Side chain swaps in an antibody Fv against archease

The surface this Fv covers is a patch of strands and loops on archease from an Elusimicrobiota bacterium, where a stretch near the N-terminus lies alongside residues from the C-terminal end. Every structure and outcome here is a computed view of the interface, and none comes from an experiment.

The target, possibly one domain of the full protein: MKRFEVVEHTADVGILVYGKNLPELFENAPFGMFSILVEDLLEKVKPLEKIEIQVDGVDFESLLVNFLNELVFLFSARKMLFVDFKVLSLEKYFVKAEVFGEKIDPTRHKLNFEIKSATYHNLKIEKVDDTWRCQIIFDV

The starting Fv: VH: QVQLVESGGGLIQPGGSLRLSCAASGFKLSKLGMSWVRQAPGKGLEWVSVISILSTTHYADSVKGRFTISRDNSKNTLYLQMNSLRAEDTAVYYCARGKFGQPGLAYWGQGTLVTVSS VL: QSALTQPPSASGSPGQSVTISCTGTSSDIGNYDYVSWYQQHPGKAPKLMIYEVSNRPSGVPDRFSGSKSGNTASLTVSGLQAEDEADYYCSSQIGNVGSYVFGGGTKLTVL

Predicted structure:
């Protein structure tokens, strides 16, 4: 099953994320985000450091946005890139995850753009034909 | 304020080449997808090409292999290289872009006329 | 590729409403909400009137409204005014990435 698809409009960039269940959707969302941010993510970013993430929300949509924006904070403020994502627990409305990556190295990592945030624009987590999906549009 | 100014149009013989430019101001071209749209005299709008934020390019079938979209971010300028021109390529060529959260083409230049005639 | 079908013309009297249709396929209008509508006066660049099926950009009067049902999108212009006389084009993105397609255009005449 495809983890995500790129969504591109004339002024927007985003992803359409898939998962067989909500924990997998929450793993595939940040994978998609970093995959469009970094050229050749799987080849260029190494899972050298582990960071534990815990966030909450008021529904699953806000939980996902808060989760992604914590990772955007780590990217922008701590200069980290992530390549692997493991959801340890997902509840209404709380997620605990381990994320794996490394500090940005300009000699190895080429960024396509700087991401400011994941947004709520048309965000809806839905189940279609036994597959969970959502579209996430980024502010860049 | 966002401005788009096309240039490089003119009269050319079939088989010739032209490069259109679109000078952008009020925003950075590298942060947005950009499109070329054309309109033959007295006819409707036809999408020609797009270059995405990710620099992925797409073309209408009618121009694929003959036209190349590109941009020079240091000059904040979008280009359309048109080769092997045909009479049916005669049109006003617009560059256009969207606005964040509005996937339609919110901003248009005034266009540049390309006439392909012997 | 796929083309969007519009009636070539439409007309109405001042103060009335006119609806212009735009019919595509599931690969553009049916499964996606990327329909836009453009107004074009003679000699001018197109102006975006509606995006994402039903949303108006700032500065577009609320007498312009959009909707869709199945593979057909609609632009309704209510309270017709003389300045509404123009060509109207629909467009859609094909899928989640790639190219746009335009309708053939509708000439709206205000009688």
């Amino acid at each position: 099953m495809k983890r995500f698809e790129v969504v591109e409009h004339t002024a927007d960039v985003g992803i359409l994320v898939y998962g067989k269940n909500l924990p997998e959707l929450f793993e595939n969302a940040p994978f998609g985000m970093f995959s469009i941010l970094v050229e050749d993510l799987l080849e260029k970013v190494k899972p050298l450091e582990k960071i534990e993430i815990q966030v909450d929300g008021v529904d699953f949509e806000s939980l996902l946005v808060n989760f992604l924006n914590e990772l955007v904070f780590l990217f922008s403020a701590r200069k980290m890139l992530f390549v692997d994502f493991k959801v340890l627990s997902l509840e209404k409305y709380f997620v605990k995850a381990e994320v794996f990556g490394e500090k940005i190295d300009p000699t190895r990592h080429k960024l396509n753009f700087e991401i400011k945030s994941a947004t709520y624009h048309n965000l809806k987590i839905e189940k279609v034909d036994d597959t969970w999906r959502c579209q996430i549009i980024f502010d860049v | 304020q966002v401005q788009l100014v096309e240039s490089g149009g003119g009269l050319i013989q079939p088989g010739g080449s032209l490069r259109l430019s679109c000078a952008a101001s009020g925003f950075k071209l590298s942060k947005l997808g950009m499109s070329w749209v054309r309109q033959a005299p007295g006819k409707g709008l036809e999408w020609v090409s797009v270059i995405s934020i990710l620099s992925t390019t797409h073309y209408a079938d009618s121009v694929k292999g003959r036209f190349t979209i590109s941009r020079d971010n240091s000059k904040n300028t979008l280009y359309l290289q048109m080769n092997s021109l045909r009479a049916e390529d005669t049109a006003v060529y617009y560059c256009a872009r969207g606005k964040f959260g509005q996937p339609g083409l919110a901003y248009w230049g005034q266009g540049t006329l390309v006439t392909v005639s012997s | 590729q796929s083309a969007l079908t519009q009636p070539p013309s439409a007309s109405g009297s001042p103060g009335q409403s006119v609806t212009i249709s735009c019919t595509g396929t599931s690969s553009d209008i049916g499964n996606y909400d990327y329909v836009s509508w453009y107004q074009q006066h003679p000699g001018k660049a197109p102006k975006l009137m509606i995006y994402e099926v039903s949303n108006r950009p700032s500065g577009v009067p609320d007498r312009f409204s959009g909707s869709k049902s199945g593979n057909t999108a609609s632009l309704t212009v209510s309270g017709l005014q003389a300045e509404d006389e123009a060509d109207y084009y629909c467009s859609s993105q094909i899928g989640n990435v790639g190219s746009y397609v335009f309708g053939g255009g509708t000439k709206l005449t205000v009688l």

Numbering runs sequentially along each chain. Binder residues carry a VH or VL label, and each mutant is built on the running best and compared with it.

The first mutant is VL Q93L, in CDR-L3. The starting design has no reliable placement on the target, so the glutamine has no contacts to report. The swap ranks worse. Leucine leaves the placement uncertain too, and although it gives up an amide that can hydrogen bond, no contact explains the drop.

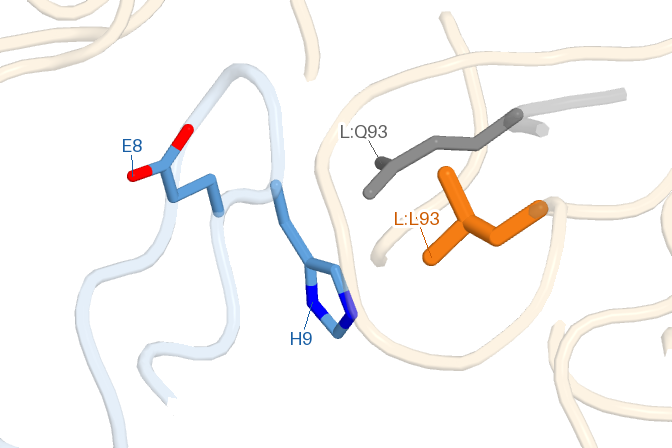
VL Q93L near target E8 and H9, with the old side chain in gray, the new one in orange and target residues in blue. Each close-up shows one of several predicted models, with close polar atoms joined by dashes; the text counts only contacts that most of the models share.

VH L105S changes a CDR-H3 leucine, likewise without known partners. This one ranks worse, and the binding mode stays unresolved. Losing hydrophobic bulk may matter, but that is a guess from chemistry alone.

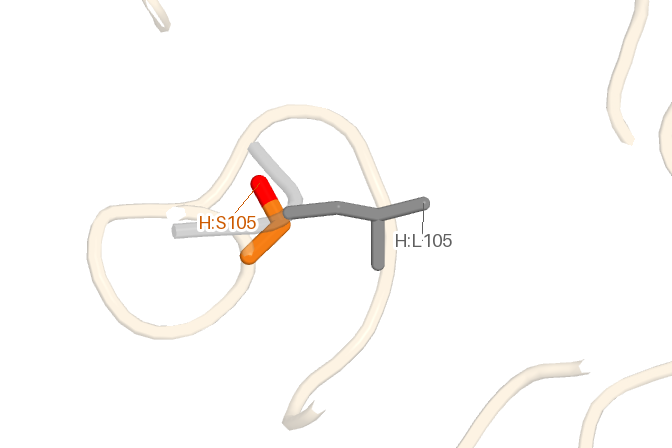
VH L105S, with the old binder laid onto the new pose and no target residue close enough to draw.

In CDR-H1, VH G33Q puts a side chain on a glycine with no established contacts. The result is a worse rank. There is still no dependable pose, though glycines often occupy spots with little spare room.

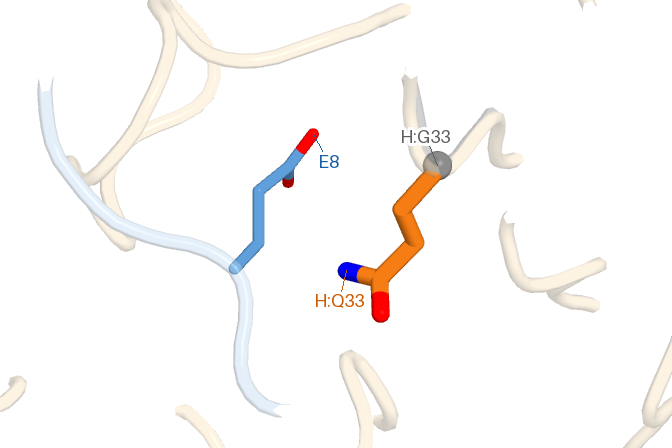
VH G33Q near target E8, with the old binder laid onto the new pose.

VH K99H replaces a CDR-H3 lysine whose partners are also unknown. It ranks below the starting design. A flexible cation becomes a mostly neutral ring, but with the Fv still unplaced the cause is unclear.

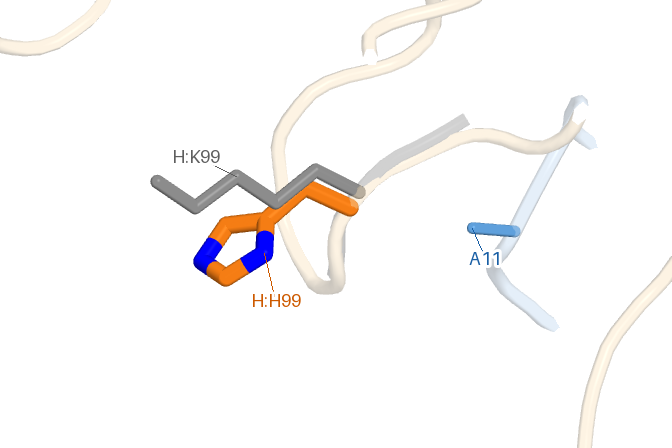
VH K99H beside target A11.

Next door, VH F100H exchanges a phenylalanine, again with no assignable contacts, for a smaller polar ring. The mutant ranks better and becomes the running best. The Fv now settles into a pose in which VH H100 hydrogen bonds to target D12. An imidazole can donate a hydrogen bond to a carboxylate where a phenyl ring cannot, which plausibly helps fix the loop in place.

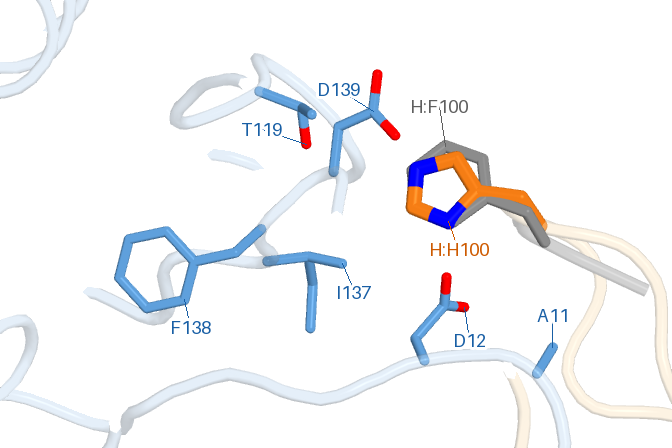
VH F100H with target A11, D12, T119, I137, F138 and D139.

VL G95L alters a CDR-L3 glycine that has no consistent contact with the target in this pose. It ranks far worse, and the pose becomes unreliable. No direct contact accounts for that, so perhaps the loop needs glycine's backbone freedom or has no space for leucine.

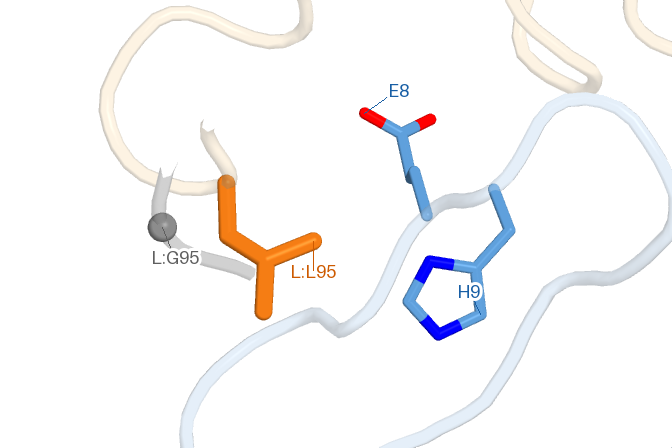
VL G95L near target E8 and H9, with the mutant laid onto the earlier design's pose.

Two swaps come together in VH G33F and VH G98S. VH G33 makes a backbone-to-backbone hydrogen bond with target T10, while VH G98 in CDR-H3 just grazes target T10 and A11. The pair ranks far worse and has no trustworthy placement. A phenyl ring could crowd the close backbone approach at VH 33, which would fit the glutamine result, but the serine may be responsible as well.

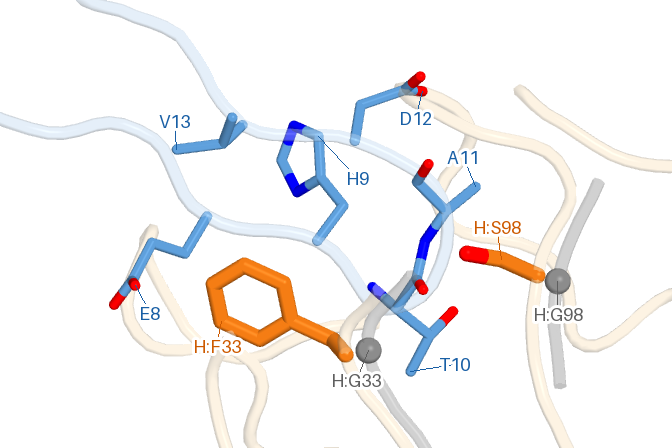
VH G33F and VH G98S beside target E8 through V13, with the mutant laid onto the earlier design's pose.

VH K99Y returns to the CDR-H3 lysine, which only brushes target A11. The ranking comes out far worse, with no clear pose left. So light a contact hardly explains it. Both rings tried here do worse than lysine, suggesting that its flexibility or charge supports the loop or suits the acidic residues nearby.

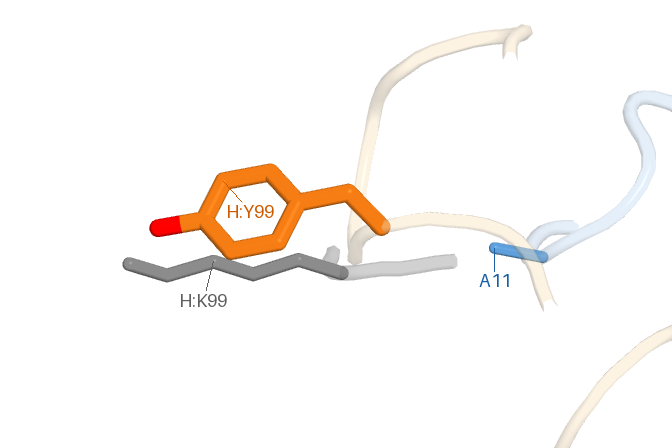
VH K99Y beside target A11.

The next mutant combines VH S52N and VH H100Y. VH S52, in CDR-H2, rests against target E8 and hydrogen bonds to it, and VH H100 holds the hydrogen bond to target D12. Together they rank far worse, and the Fv loses its defined position. Both new residues can donate hydrogen bonds, but both are longer than those they replace and may miss the carboxylates. Their effects cannot be separated.

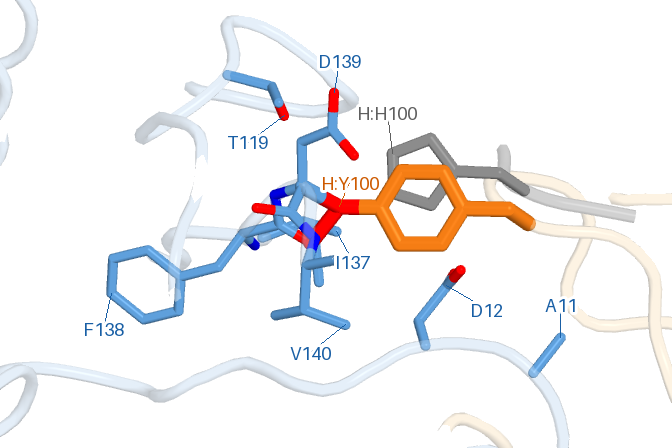
VH H100Y with target A11, D12, T119 and I137 through V140.

VL Q93Y replaces a glutamine now seen making two hydrogen bonds, to the backbone of target E8 and to target H9. It ranks far worse, leaving no dependable pose. An amide offers a donor and an acceptor at one tip, and neither tyrosine nor the earlier leucine copies that arrangement, which may explain both results.

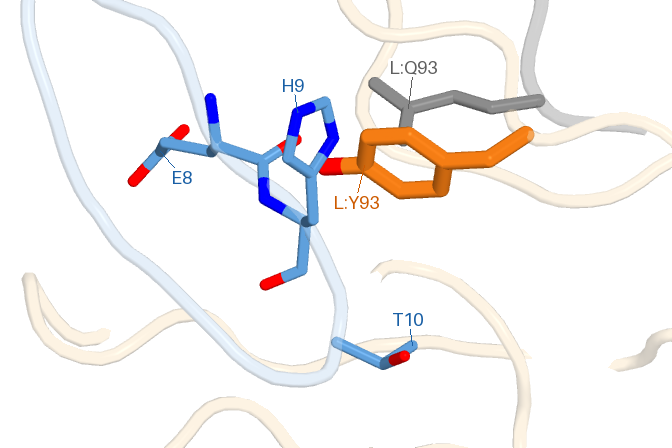
VL Q93Y near target E8, H9 and T10, with the mutant laid onto the earlier design's pose.

VH G101R adds a long, charged side chain to a CDR-H3 glycine whose backbone hydrogen bonds to target D12. This ranks better and takes over as the running best. The backbone bond survives, and the arginine forms salt bridges with target D12 and D139, lies against target H121 and hydrogen bonds to the backbone of target F138. Elsewhere, VL V97 loses its packing against target V7. The likely gain is that one guanidinium group pairs with two acids, linking the Fv to both ends of the target chain.

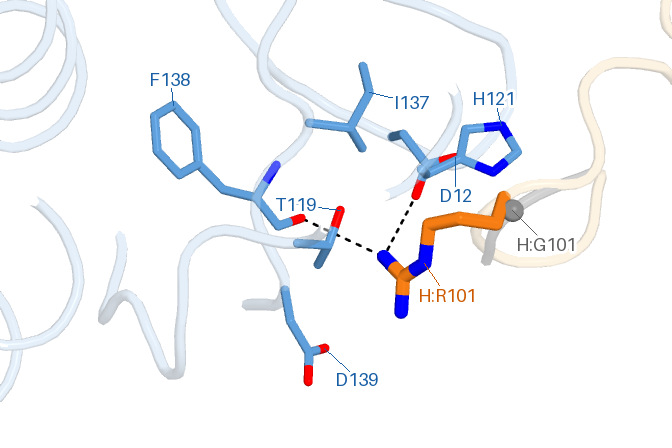
VH G101R with target D12, T119, H121, I137, F138 and D139.

VL Q93Y is then tried on this new background, where the glutamine still bonds to the target E8 backbone and target H9. Once again it ranks far worse. The pose dissolves even with the arginine present, so the CDR-H3 salt bridges apparently cannot make up for disrupting this site.

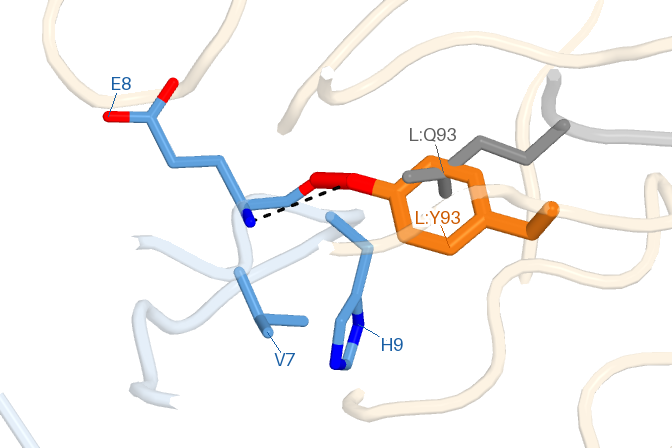
VL Q93Y near target V7, E8 and H9.

VH L32T arrives together with VH L105F. The CDR-H1 leucine at 32 sits against target A11, and the one at 105 against target T10. The double mutant ranks better and is carried forward as the running best. VH T32 makes only glancing contact with target T10 and A11, VH F105 keeps the packing on T10, and VH H100 now also packs against A11. The smaller threonine may make room for the histidine, or the phenylalanine may fill its space more fully. Neither swap is tested alone, so neither gets the credit.

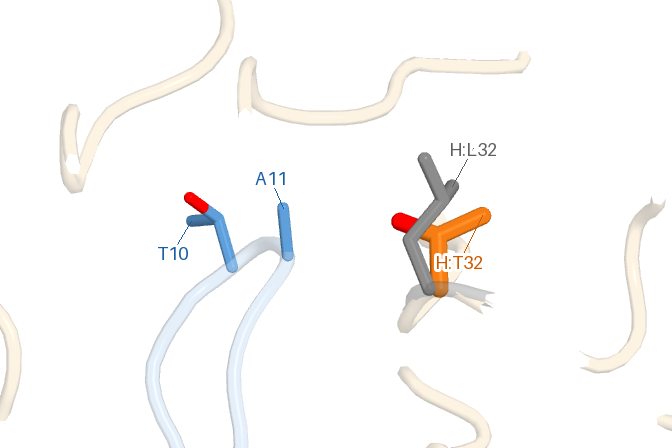
VH L32T beside target T10 and A11.

VH F105W enlarges the ring that leans on target T10. It ranks worse, and the running best stands. Tryptophan still touches T10, and VH L54 gains packing on target E8, but VH K31 loses a hydrogen bond to the backbone of target V140 and VH R101 loses its salt bridge with target D12. The indole probably nudges the Fv out of register. With serine also ranking worse earlier, this position seems to prefer a hydrophobic residue of intermediate size.

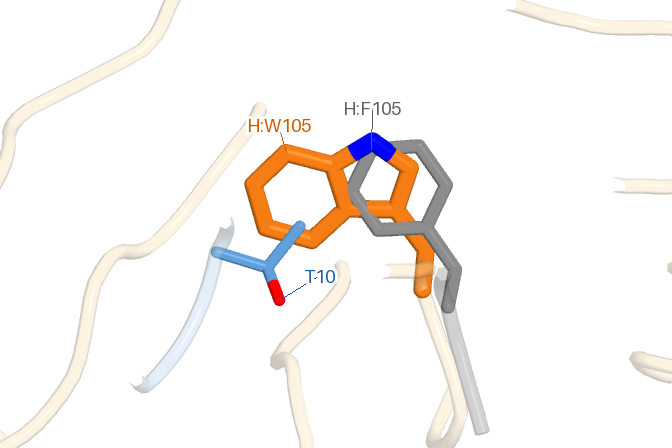
VH F105W beside target T10.

The best design overall carries VH L32T, F100H, G101R and L105F, with VL unchanged. It ranks far better than the start, and its predicted interface is moderately confident.

Its sequence: VH: QVQLVESGGGLIQPGGSLRLSCAASGFKLSKTGMSWVRQAPGKGLEWVSVISILSTTHYADSVKGRFTISRDNSKNTLYLQMNSLRAEDTAVYYCARGKHRQPGFAYWGQGTLVTVSS VL: QSALTQPPSASGSPGQSVTISCTGTSSDIGNYDYVSWYQQHPGKAPKLMIYEVSNRPSGVPDRFSGSKSGNTASLTVSGLQAEDEADYYCSSQIGNVGSYVFGGGTKLTVL

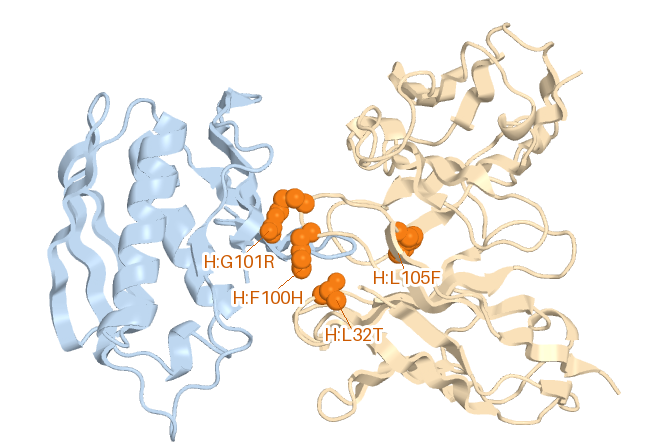
The whole final complex, with the target in pale blue, the binder in pale orange and side chains that differ from the start as orange spheres.

What the predictions favor on this target is a close fit along its E8 to D12 stretch, with donors and positive charge facing the acids. Histidine at VH 100 and arginine at VH 101 have the clearest support, both engaging target D12 and the arginine also reaching D139. Glutamine at VL 93 bonds to the target E8 backbone and H9, and serine at VH 52 to E8. Target T10 is held by the backbones of VH G33 and G104, by VL Y100, and by a mid-sized hydrophobic residue at VH 105, best modelled as phenylalanine together with threonine at VH 32.

Around that core, VH I53 and L54 cover target V13 and F113, VL Y34 meets target H9 and Q135, and VL E52 bonds to target H121 and N122, although none of these was varied. The predictions argue against leucine or tyrosine at VL 93, rings at VH 99, serine or tryptophan at VH 105, and bulk at VH 33 or VL 95, even though the latter has no steady contact with the target.